# Swapping residues in an antibody Fv against azurin

The target is azurin from *Methylobacillus flagellatus*: ASNCEVNVSAGDSMAFNTRSIDIPKSCKEFTVNFAHTGTASKAGMGHNWVLARSADVNDLAKAGVEAGIDKNFIPPNDPRVLAYTPLVGGGEKTSVTFKPSILKDGESYSFYCSFAFHSFMMRGTVKLVD

The starting Fv, numbered sequentially along each chain: VH: QVQLVQSGAEVKKPGASVKVSCKASGYTSIFAIINWVRQAPGQGLEWMGDIQPADGRTQYDKKFQGRVTMTRDTSISTAYMELSRLRSDDTAVYYCARFVIDLVRLELENVWGQGTTVTVSS VL: DIQMTQSPSFLSASVGDRVTITCRASQGIEDYLAWYQQKPEKAPKRLIYAADYLDSGVPSRFSGSGSGTEFTLTISSLQPEDFATYYCQQMTPDSGTFGQGTKLEIK

Modelled complex:
Amino acid sequence: ASNCEVNVSAGDSMAFNTRSIDIPKSCKEFTVNFAHTGTASKAGMGHNWVLARSADVNDLAKAGVEAGIDKNFIPPNDPRVLAYTPLVGGGEKTSVTFKPSILKDGESYSFYCSFAFHSFMMRGTVKLVD
Amino acid sequence: QVQLVQSGAEVKKPGASVKVSCKASGYTSIFAIINWVRQAPGQGLEWMGDIQPADGRTQYDKKFQGRVTMTRDTSISTAYMELSRLRSDDTAVYYCARFVIDLVRLELENVWGQGTTVTVSS
Amino acid sequence: DIQMTQSPSFLSASVGDRVTITCRASQGIEDYLAWYQQKPEKAPKRLIYAADYLDSGVPSRFSGSGSGTEFTLTISSLQPEDFATYYCQQMTPDSGTFGQGTKLEIK
């Protein structure tokens, strides 16, 4: 695996395996490989990986609850959603690739799980690094 | 509806231990974090720690580190809090509390047990 | 360790008054803050989570605000059932300490 790629997981404990992700500025593309390491269903304990500005997470999570599980609890076509994976259930994997150039120096970015109410416990930081 | 039912009142001597149980009845997610909070007579709420029932992970407030143990038995939907080497200032009402996610109503509920009075006296 | 300091410790007010209770964290806690109401001989009831997100069934006269280190619970027009003790709790992933409480009494 390159330093332009990271493995992230979350399971039935409703917690990510990390609280921070560093993205090298040299990466033209960055990939998040996401795995649900638990056994619970998508409908009861689904998880995903969503990237947004830190200031937008709470509003996106609220809008996501209204969008519903068929939309991965993500408001459709919302420009505040910078990247996301679909929801997965236990034993499933997914990924997303995005360009780090969408992130600006000096702004604060977070990753979170959009499943209804998970973002209160499931979020972390994303930083561009040299 | 989810209810949390705690074990009954206990009277203990200093130096003893107490183990309080907290049983979920009704529909419940075995994955919801369970918090333990106590309240001494006439005093405020004091967070003791929590346990994640899915994998048994715990975290404890520094004040109780080394004296508190939180466990669970998922087969009977029950969490336990054991406090050892009791002192008179451990006299309090002990509560368990849990978040419950209701995906039908789209609500995050905070459910508390009725409390367990533990009296520590010589 | 994150310490939570509430003010005031006691508050006397009349039905219809606007009441404000503040909570200060010793370190930044973003919006990881909840507010609780507790009546005598009852378990606490959560009113607000994530600093400003009103729990289901809580009257709209209750509101929360703040981020970082300073947070406010406001009751816009007190009702008789609002006389109780109020607590803030920081709810970061690593801990869950409470403020010392604010007792709201009828004048």

Nothing here is measured in a lab: both the structures and the verdicts come from a prediction model.

## The light-chain loops and heavy CDR-H3

Candidate 1 is light E30D + D31S + A51D, and the modelled interface improves. Light E30 has no stable partner, whereas the shorter D30 makes a backbone hydrogen bond to target R123. The hydrogen bond to target N58 passes from light D31 in CDR-L1 to the new D51 in CDR-L2, leaving light S31 just grazing target F120 and R123. Nearby, light Y32 settles against target F120 and light D52 forms a salt bridge with target K62. Moving the carboxylate probably seats both loops better. All three swaps carry forward into the parent, the best design so far.

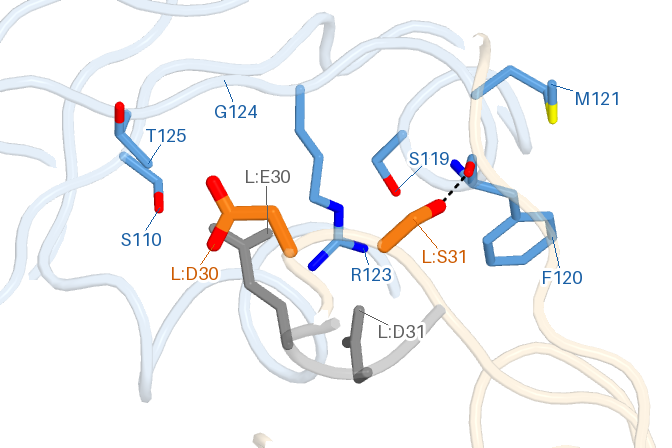
Light D31S and E30D near target F120 and R123, with the old binder overlaid on the new pose (old side chains gray, new ones orange, target residues blue). Dashes in these pictures mark polar contacts in a single prediction; only those that persist from model to model count as bonds in the text.

Candidate 2, heavy L103I + light M91Y + light T92N, comes out about level with the parent. In CDR-L3, light Y91 reaches further than methionine did, lying against target F120 and M121 and hydrogen bonding to the F120 backbone, while light N92 bonds to target R19. However, heavy I103 only brushes target F115, where leucine sat firmly, and light D30 loses its bond to target R123. Gains and losses seem to cancel, and the parent stays.

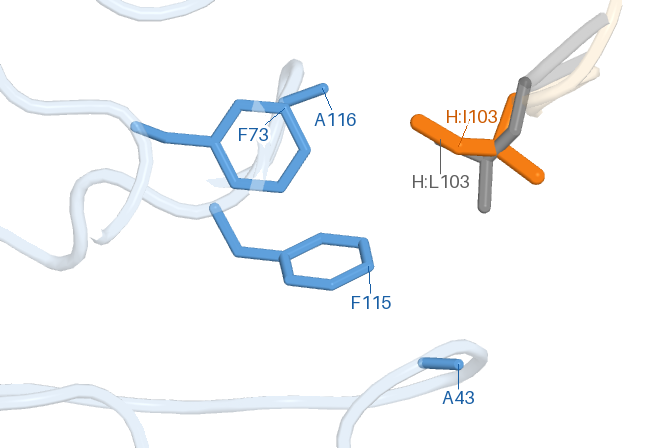
Heavy L103I beside target F73, F115 and A116.

Candidate 3 combines heavy Q52S + L103I with light S31W + D51Y and is disfavored by the calculation. Heavy S52 still touches target S13 but lacks glutamine's hydrogen bond. The rest looks reasonable: heavy I103 meets target F73 and F115, light W31 covers target M121 and R123, and light Y51 keeps the bond to target N58. Part of the cost may be indirect, since heavy L108 leaves target F120 and light D30 again loses target R123.

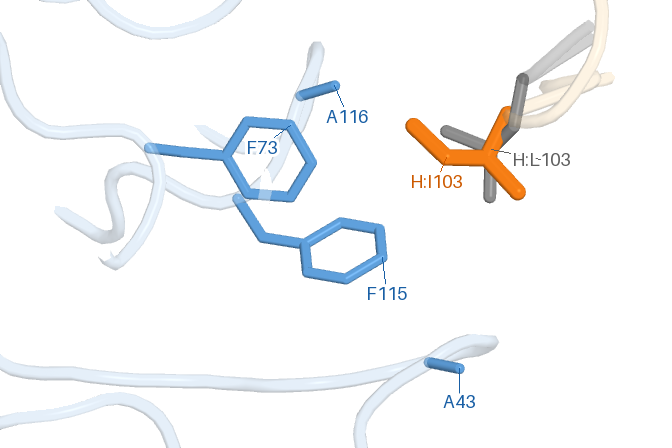
Heavy L103I among target A43, F73, F115 and A116.

With candidate 4, heavy R57S + I101H + L106F together with light A50W, the modelled interface deteriorates sharply. The Fv cannot be placed reliably, so there are no new contacts to read. In the parent, heavy I101 rests on target M14 and F117, heavy L106 on target V65, and light A50 on target F120, while heavy R57 is peripheral. Adding rings at three occupied hydrophobic sites plausibly overcrowds them, but no single swap can be blamed.

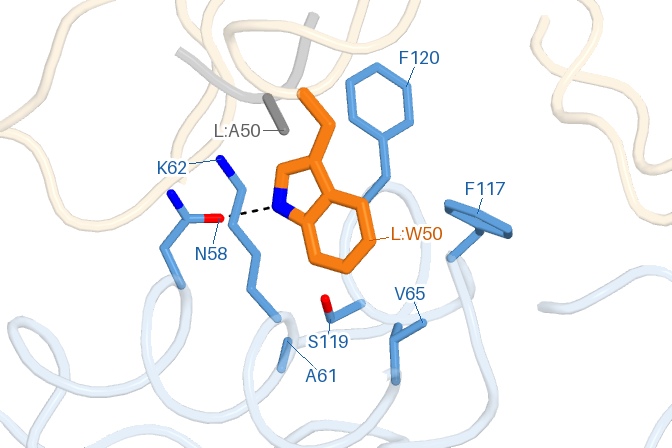
Light A50W with target K62, V65, F117 and F120.

## CDR-L1 around target F120

Candidate 5, light D30K + Y32L + P93I, is strongly disfavored. Light K30 gives up the bond to target R123 and lies by target S54, perhaps because lysine and arginine repel. Light L32 still reaches target F120, and light I93 adds a backbone bond to target R19. But the whole Fv shifts, and the heavy chain pays: its F31, D55 and I101 lose contacts with target M45, S13 and F117, respectively.

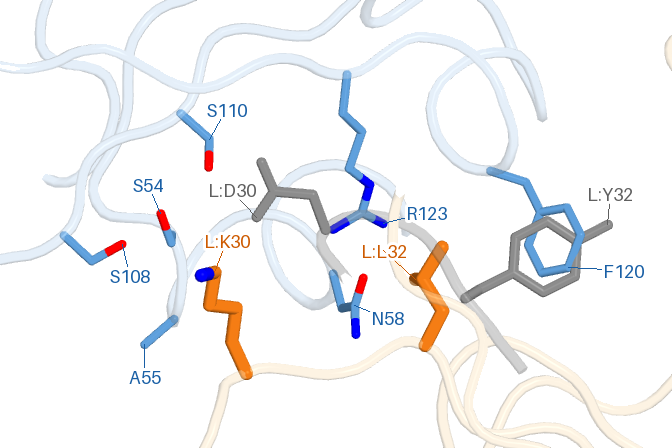
Light Y32L and D30K near target S54, F120 and R123.

Candidate 6 is light I29D + Y32W + T92N, which the calculation favors. Where light Y32 covered target F120, the larger indole spans both F117 and F120, a natural match for an aromatic patch. Light D29 picks up target S54, light N92 stays marginal, and light P93 now leans on target R19 and R123. Tryptophan is an appealing explanation, though it is not tested alone. This becomes the parent.

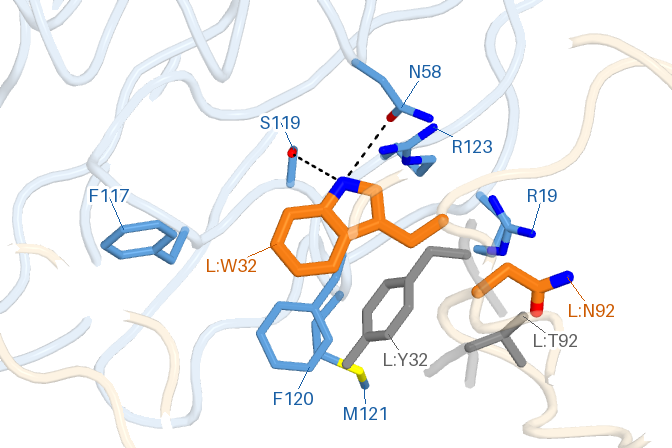
Light Y32W and T92N with target R19, F117, F120 and M121.

## The heavy-chain loops around target M14

Candidate 7 pairs heavy F31M + I33S with light S31W + P93I, and the modelled interface is essentially unchanged. CDR-H1 loosens: heavy M31 only skims target M14 and M45, which phenylalanine covered, and heavy S33 loses target M121. Light W31 takes up target M121 and R123 as light I93 lets them go. Packing appears to be redistributed with no net gain, and the swaps are dropped.

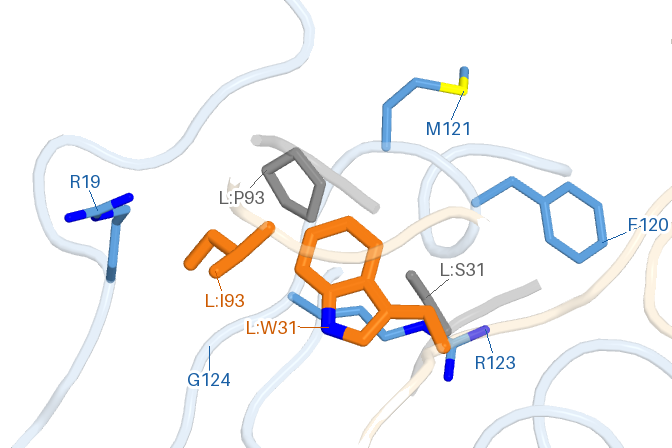
Light P93I and S31W near target R19, M121 and R123.

For candidate 8, heavy I101T + heavy L103I + light M91Y, the modelled interface deteriorates badly. Heavy I101 lay against target M14 and F117, but the smaller, more polar threonine merely grazes target F115 and A116. Heavy I103 keeps target F115, and light Y91 keeps target F120. Lost hydrophobic packing in this CDR-H3 is a plausible cause, and the bond from light D51 to target N58 also disappears.

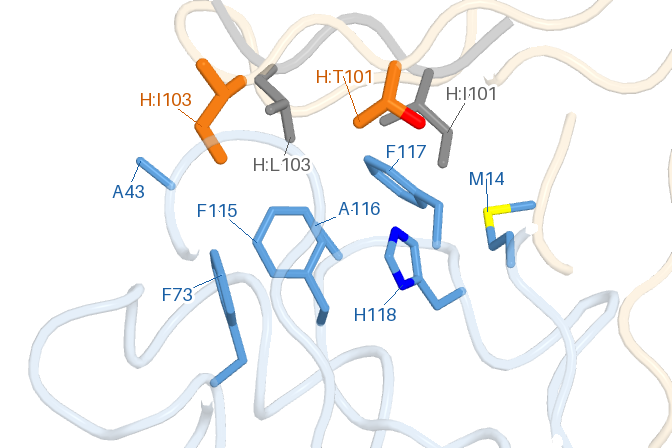
Heavy L103I and I101T beside target M14, F115, A116 and F117.

Candidate 9, heavy F31I with light D29L + S31Y + N92F, is neither favored nor disfavored. Heavy I31 and light L29 fall out of contact. Light Y31 retains serine's backbone bond to target N58, a contact that needs no particular side chain. Light F92 adds packing against target F120 and M121, which may offset the losses. The parent remains.

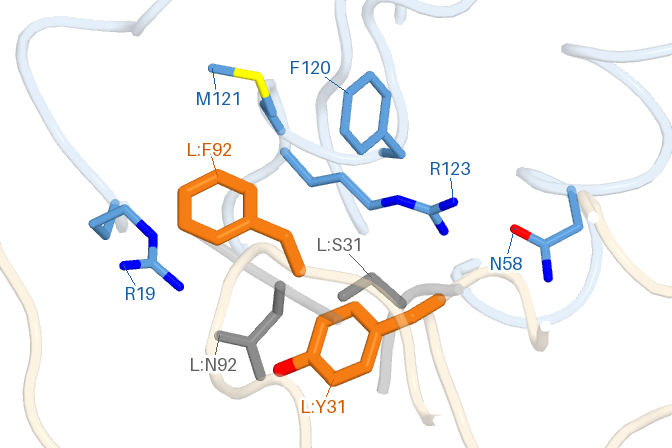
Light N92F and S31Y with target N58, F120 and M121.

Candidate 10 is heavy F31Y + heavy I101V + light D51A, and the calculation disfavors it by a wide margin. Both heavy positions leave target M14: Y31 lies on target D12 and M45, and V101 on target A116 and F117. Light A51 has no side-chain group to hydrogen bond with target N58. The Fv shifts, and heavy L106 and L108 come off target V65 and F120. Disturbing both chains at once may be what unseats it.

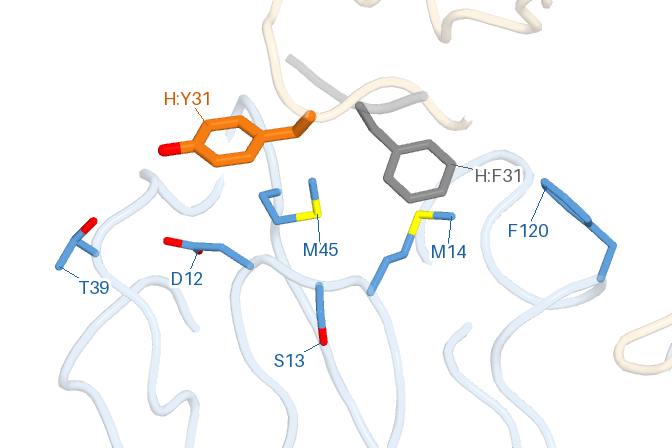
Heavy F31Y near target D12, M14 and M45.

## The polar contacts of CDR-L2 and CDR-H2

In candidate 11, light S31D + D51A + N92T, the modelled interface deteriorates. All three swaps restore starting residues. Light D31 keeps the backbone bond to target N58 and light T92 remains marginal, so the clearest local loss is light D51's bond to N58. Candidate 9 loses that bond at no net cost, however, so the departure of heavy F31 and I101 from target M14, and of heavy L108 from target F120, may matter too.

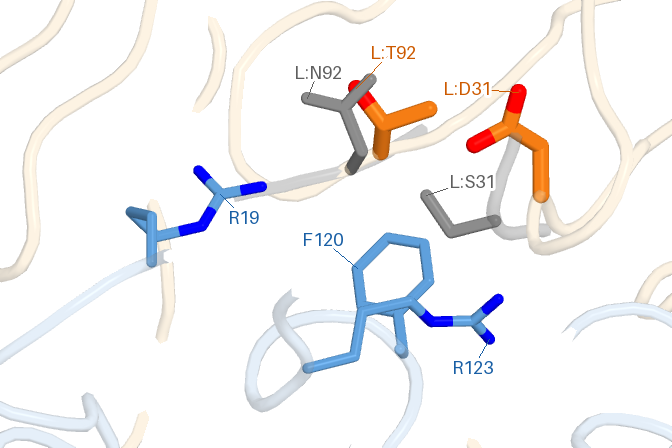
Light S31D and N92T beside target R19, F120 and R123.

Candidate 12 joins heavy D55Y + R57Y to light W32L + N92L and is disfavored. Heavy Y55 trades a hydrogen bond with target S13 for contact with target A15, and heavy Y57 finds no partner. Light L92 gains packing against target F120 and M121, but light L32 no longer reaches target F117. The pose shifts, as in candidate 5, suggesting that leucine is a poor substitute for an aromatic ring at light 32.

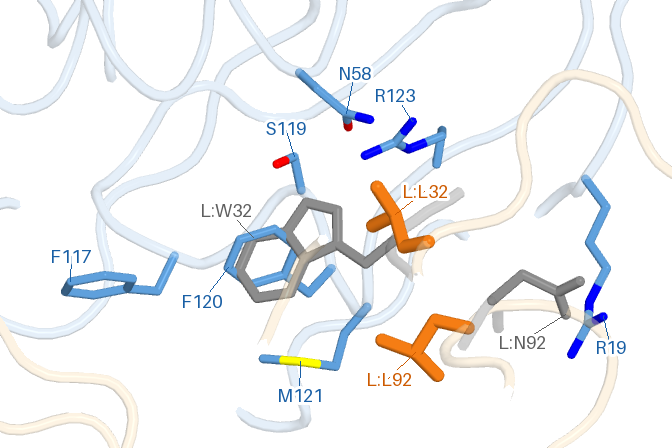
Light W32L and N92L with target N58, F117, F120 and M121.

Candidate 13, heavy I30Q + light D52Q + light P93L, makes the modelled interface deteriorate severely. No trustworthy pose emerges. In the parent, heavy I30 hardly meets the target, light P93 rests against target R19, M121 and R123, and light D52 pairs with target K62. Neutralizing that salt bridge and removing proline's restraint on CDR-L3 are both reasonable suspects.

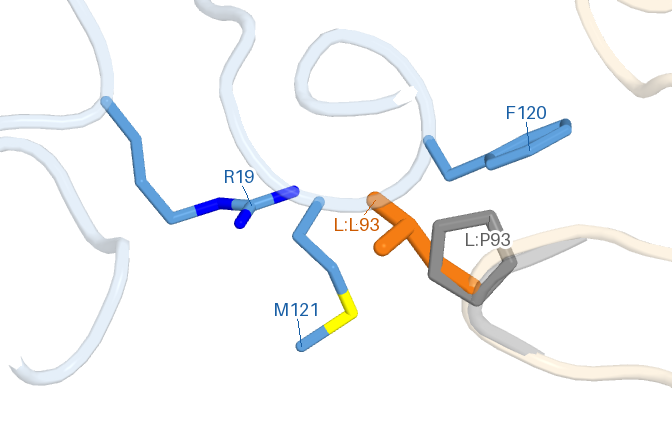
Light P93L near target R19, F120 and M121, with the old binder overlaid on the new pose.

## The loops surrounding target F117 and F120

Candidate 14 is heavy P53F + V100G + I101T with light M91Y, and the modelled interface improves. Heavy T101 holds target F117 but gives up M14, while light Y91 extends from target F120 to M121. Heavy I33 takes up target M14 as heavy F31 moves onto target A40 and G44. Heavy I101T and light M91Y also appear in the strongly disfavored candidate 8, so context matters: here heavy L103 is retained and heavy F53 and G100 are added. Neither newcomer has a steady target contact. They may reshape the loops, but the contacts cannot establish that. All four swaps enter the parent.

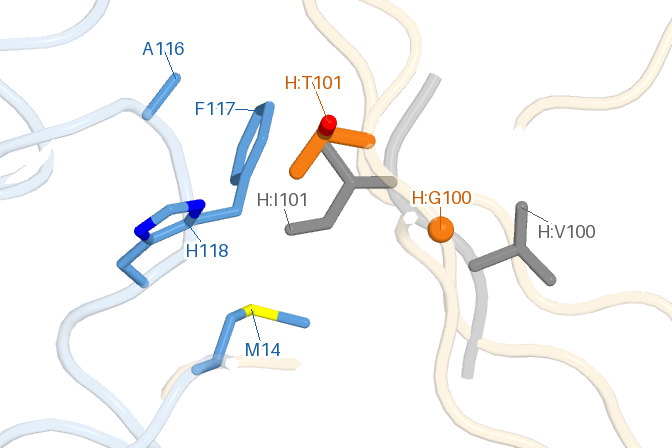
Heavy I101T and V100G beside target M14, A116 and F117.

Candidate 15, light D30E + W32Y + N92T, is slightly disfavored. Light E30 keeps aspartate's hydrogen bond to target S110 but loses both the backbone bond and the packing at target R123. Light Y32 still covers target F120, and light T92 is as peripheral as asparagine. Heavy F31 slips off target G44, but most contacts survive, which fits the small effect. The parent stands.

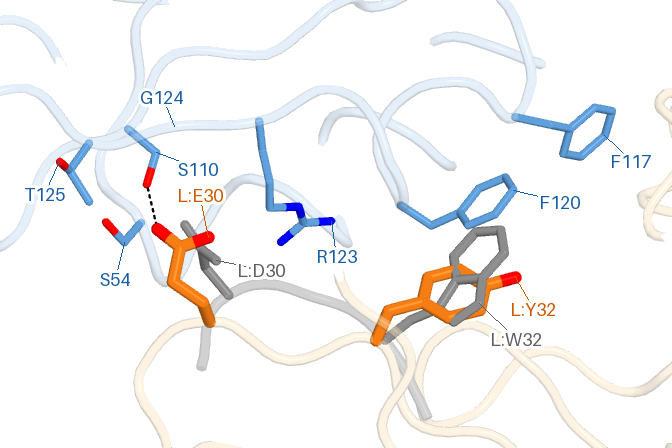
Light D30E and W32Y with target S110, F120 and R123.

## What azurin wants from a binder

The best design is candidate 14, which also carries the swaps of candidates 1 and 6. Its interface is confidently predicted and strongly favored over the start: VH: QVQLVQSGAEVKKPGASVKVSCKASGYTSIFAIINWVRQAPGQGLEWMGDIQFADGRTQYDKKFQGRVTMTRDTSISTAYMELSRLRSDDTAVYYCARFGTDLVRLELENVWGQGTTVTVSS VL: DIQMTQSPSFLSASVGDRVTITCRASQGDDSWLAWYQQKPEKAPKRLIYADDYLDSGVPSRFSGSGSGTEFTLTISSLQPEDFATYYCQQYNPDSGTFGQGTKLEIK

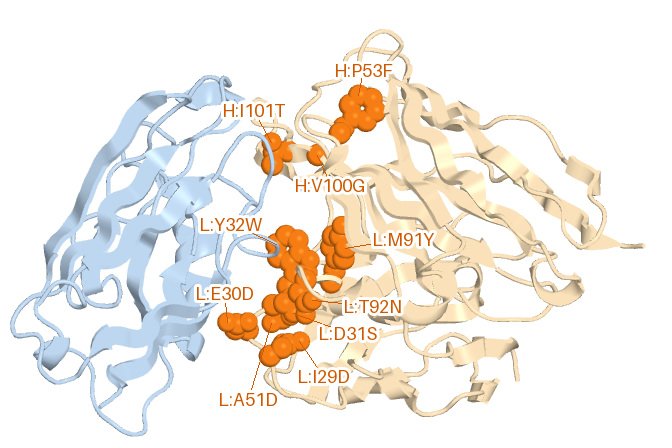
The final complex, with azurin pale blue, the Fv pale orange and side chains that differ from the start as orange spheres.

The predictions favor hydrophobic cover over target F115, F117, F120 and M121. Aromatic light W32, Y49 and Y91 supply it alongside heavy F99, L103 and L108, while heavy F31 and I33 cover target M45 and M14. Heavy 101 can be isoleucine or, depending on its neighbors, threonine, and touches target F117 in the favored designs.

Around that patch, they favor short acidic side chains: light D30 at target S110 and R123, light D51 at target N58, light D52 at target K62 and light D94 at target R19, though the last is never varied. Heavy Q52 and D55 add hydrogen bonds to target S13.

Because swaps always come in groups, the warnings are inferences too. The calculation disfavors combinations that put leucine at light 32, remove the CDR-L2 aspartates, or crowd several rings into already packed sites. New local contacts tend not to help when established ones elsewhere are lost.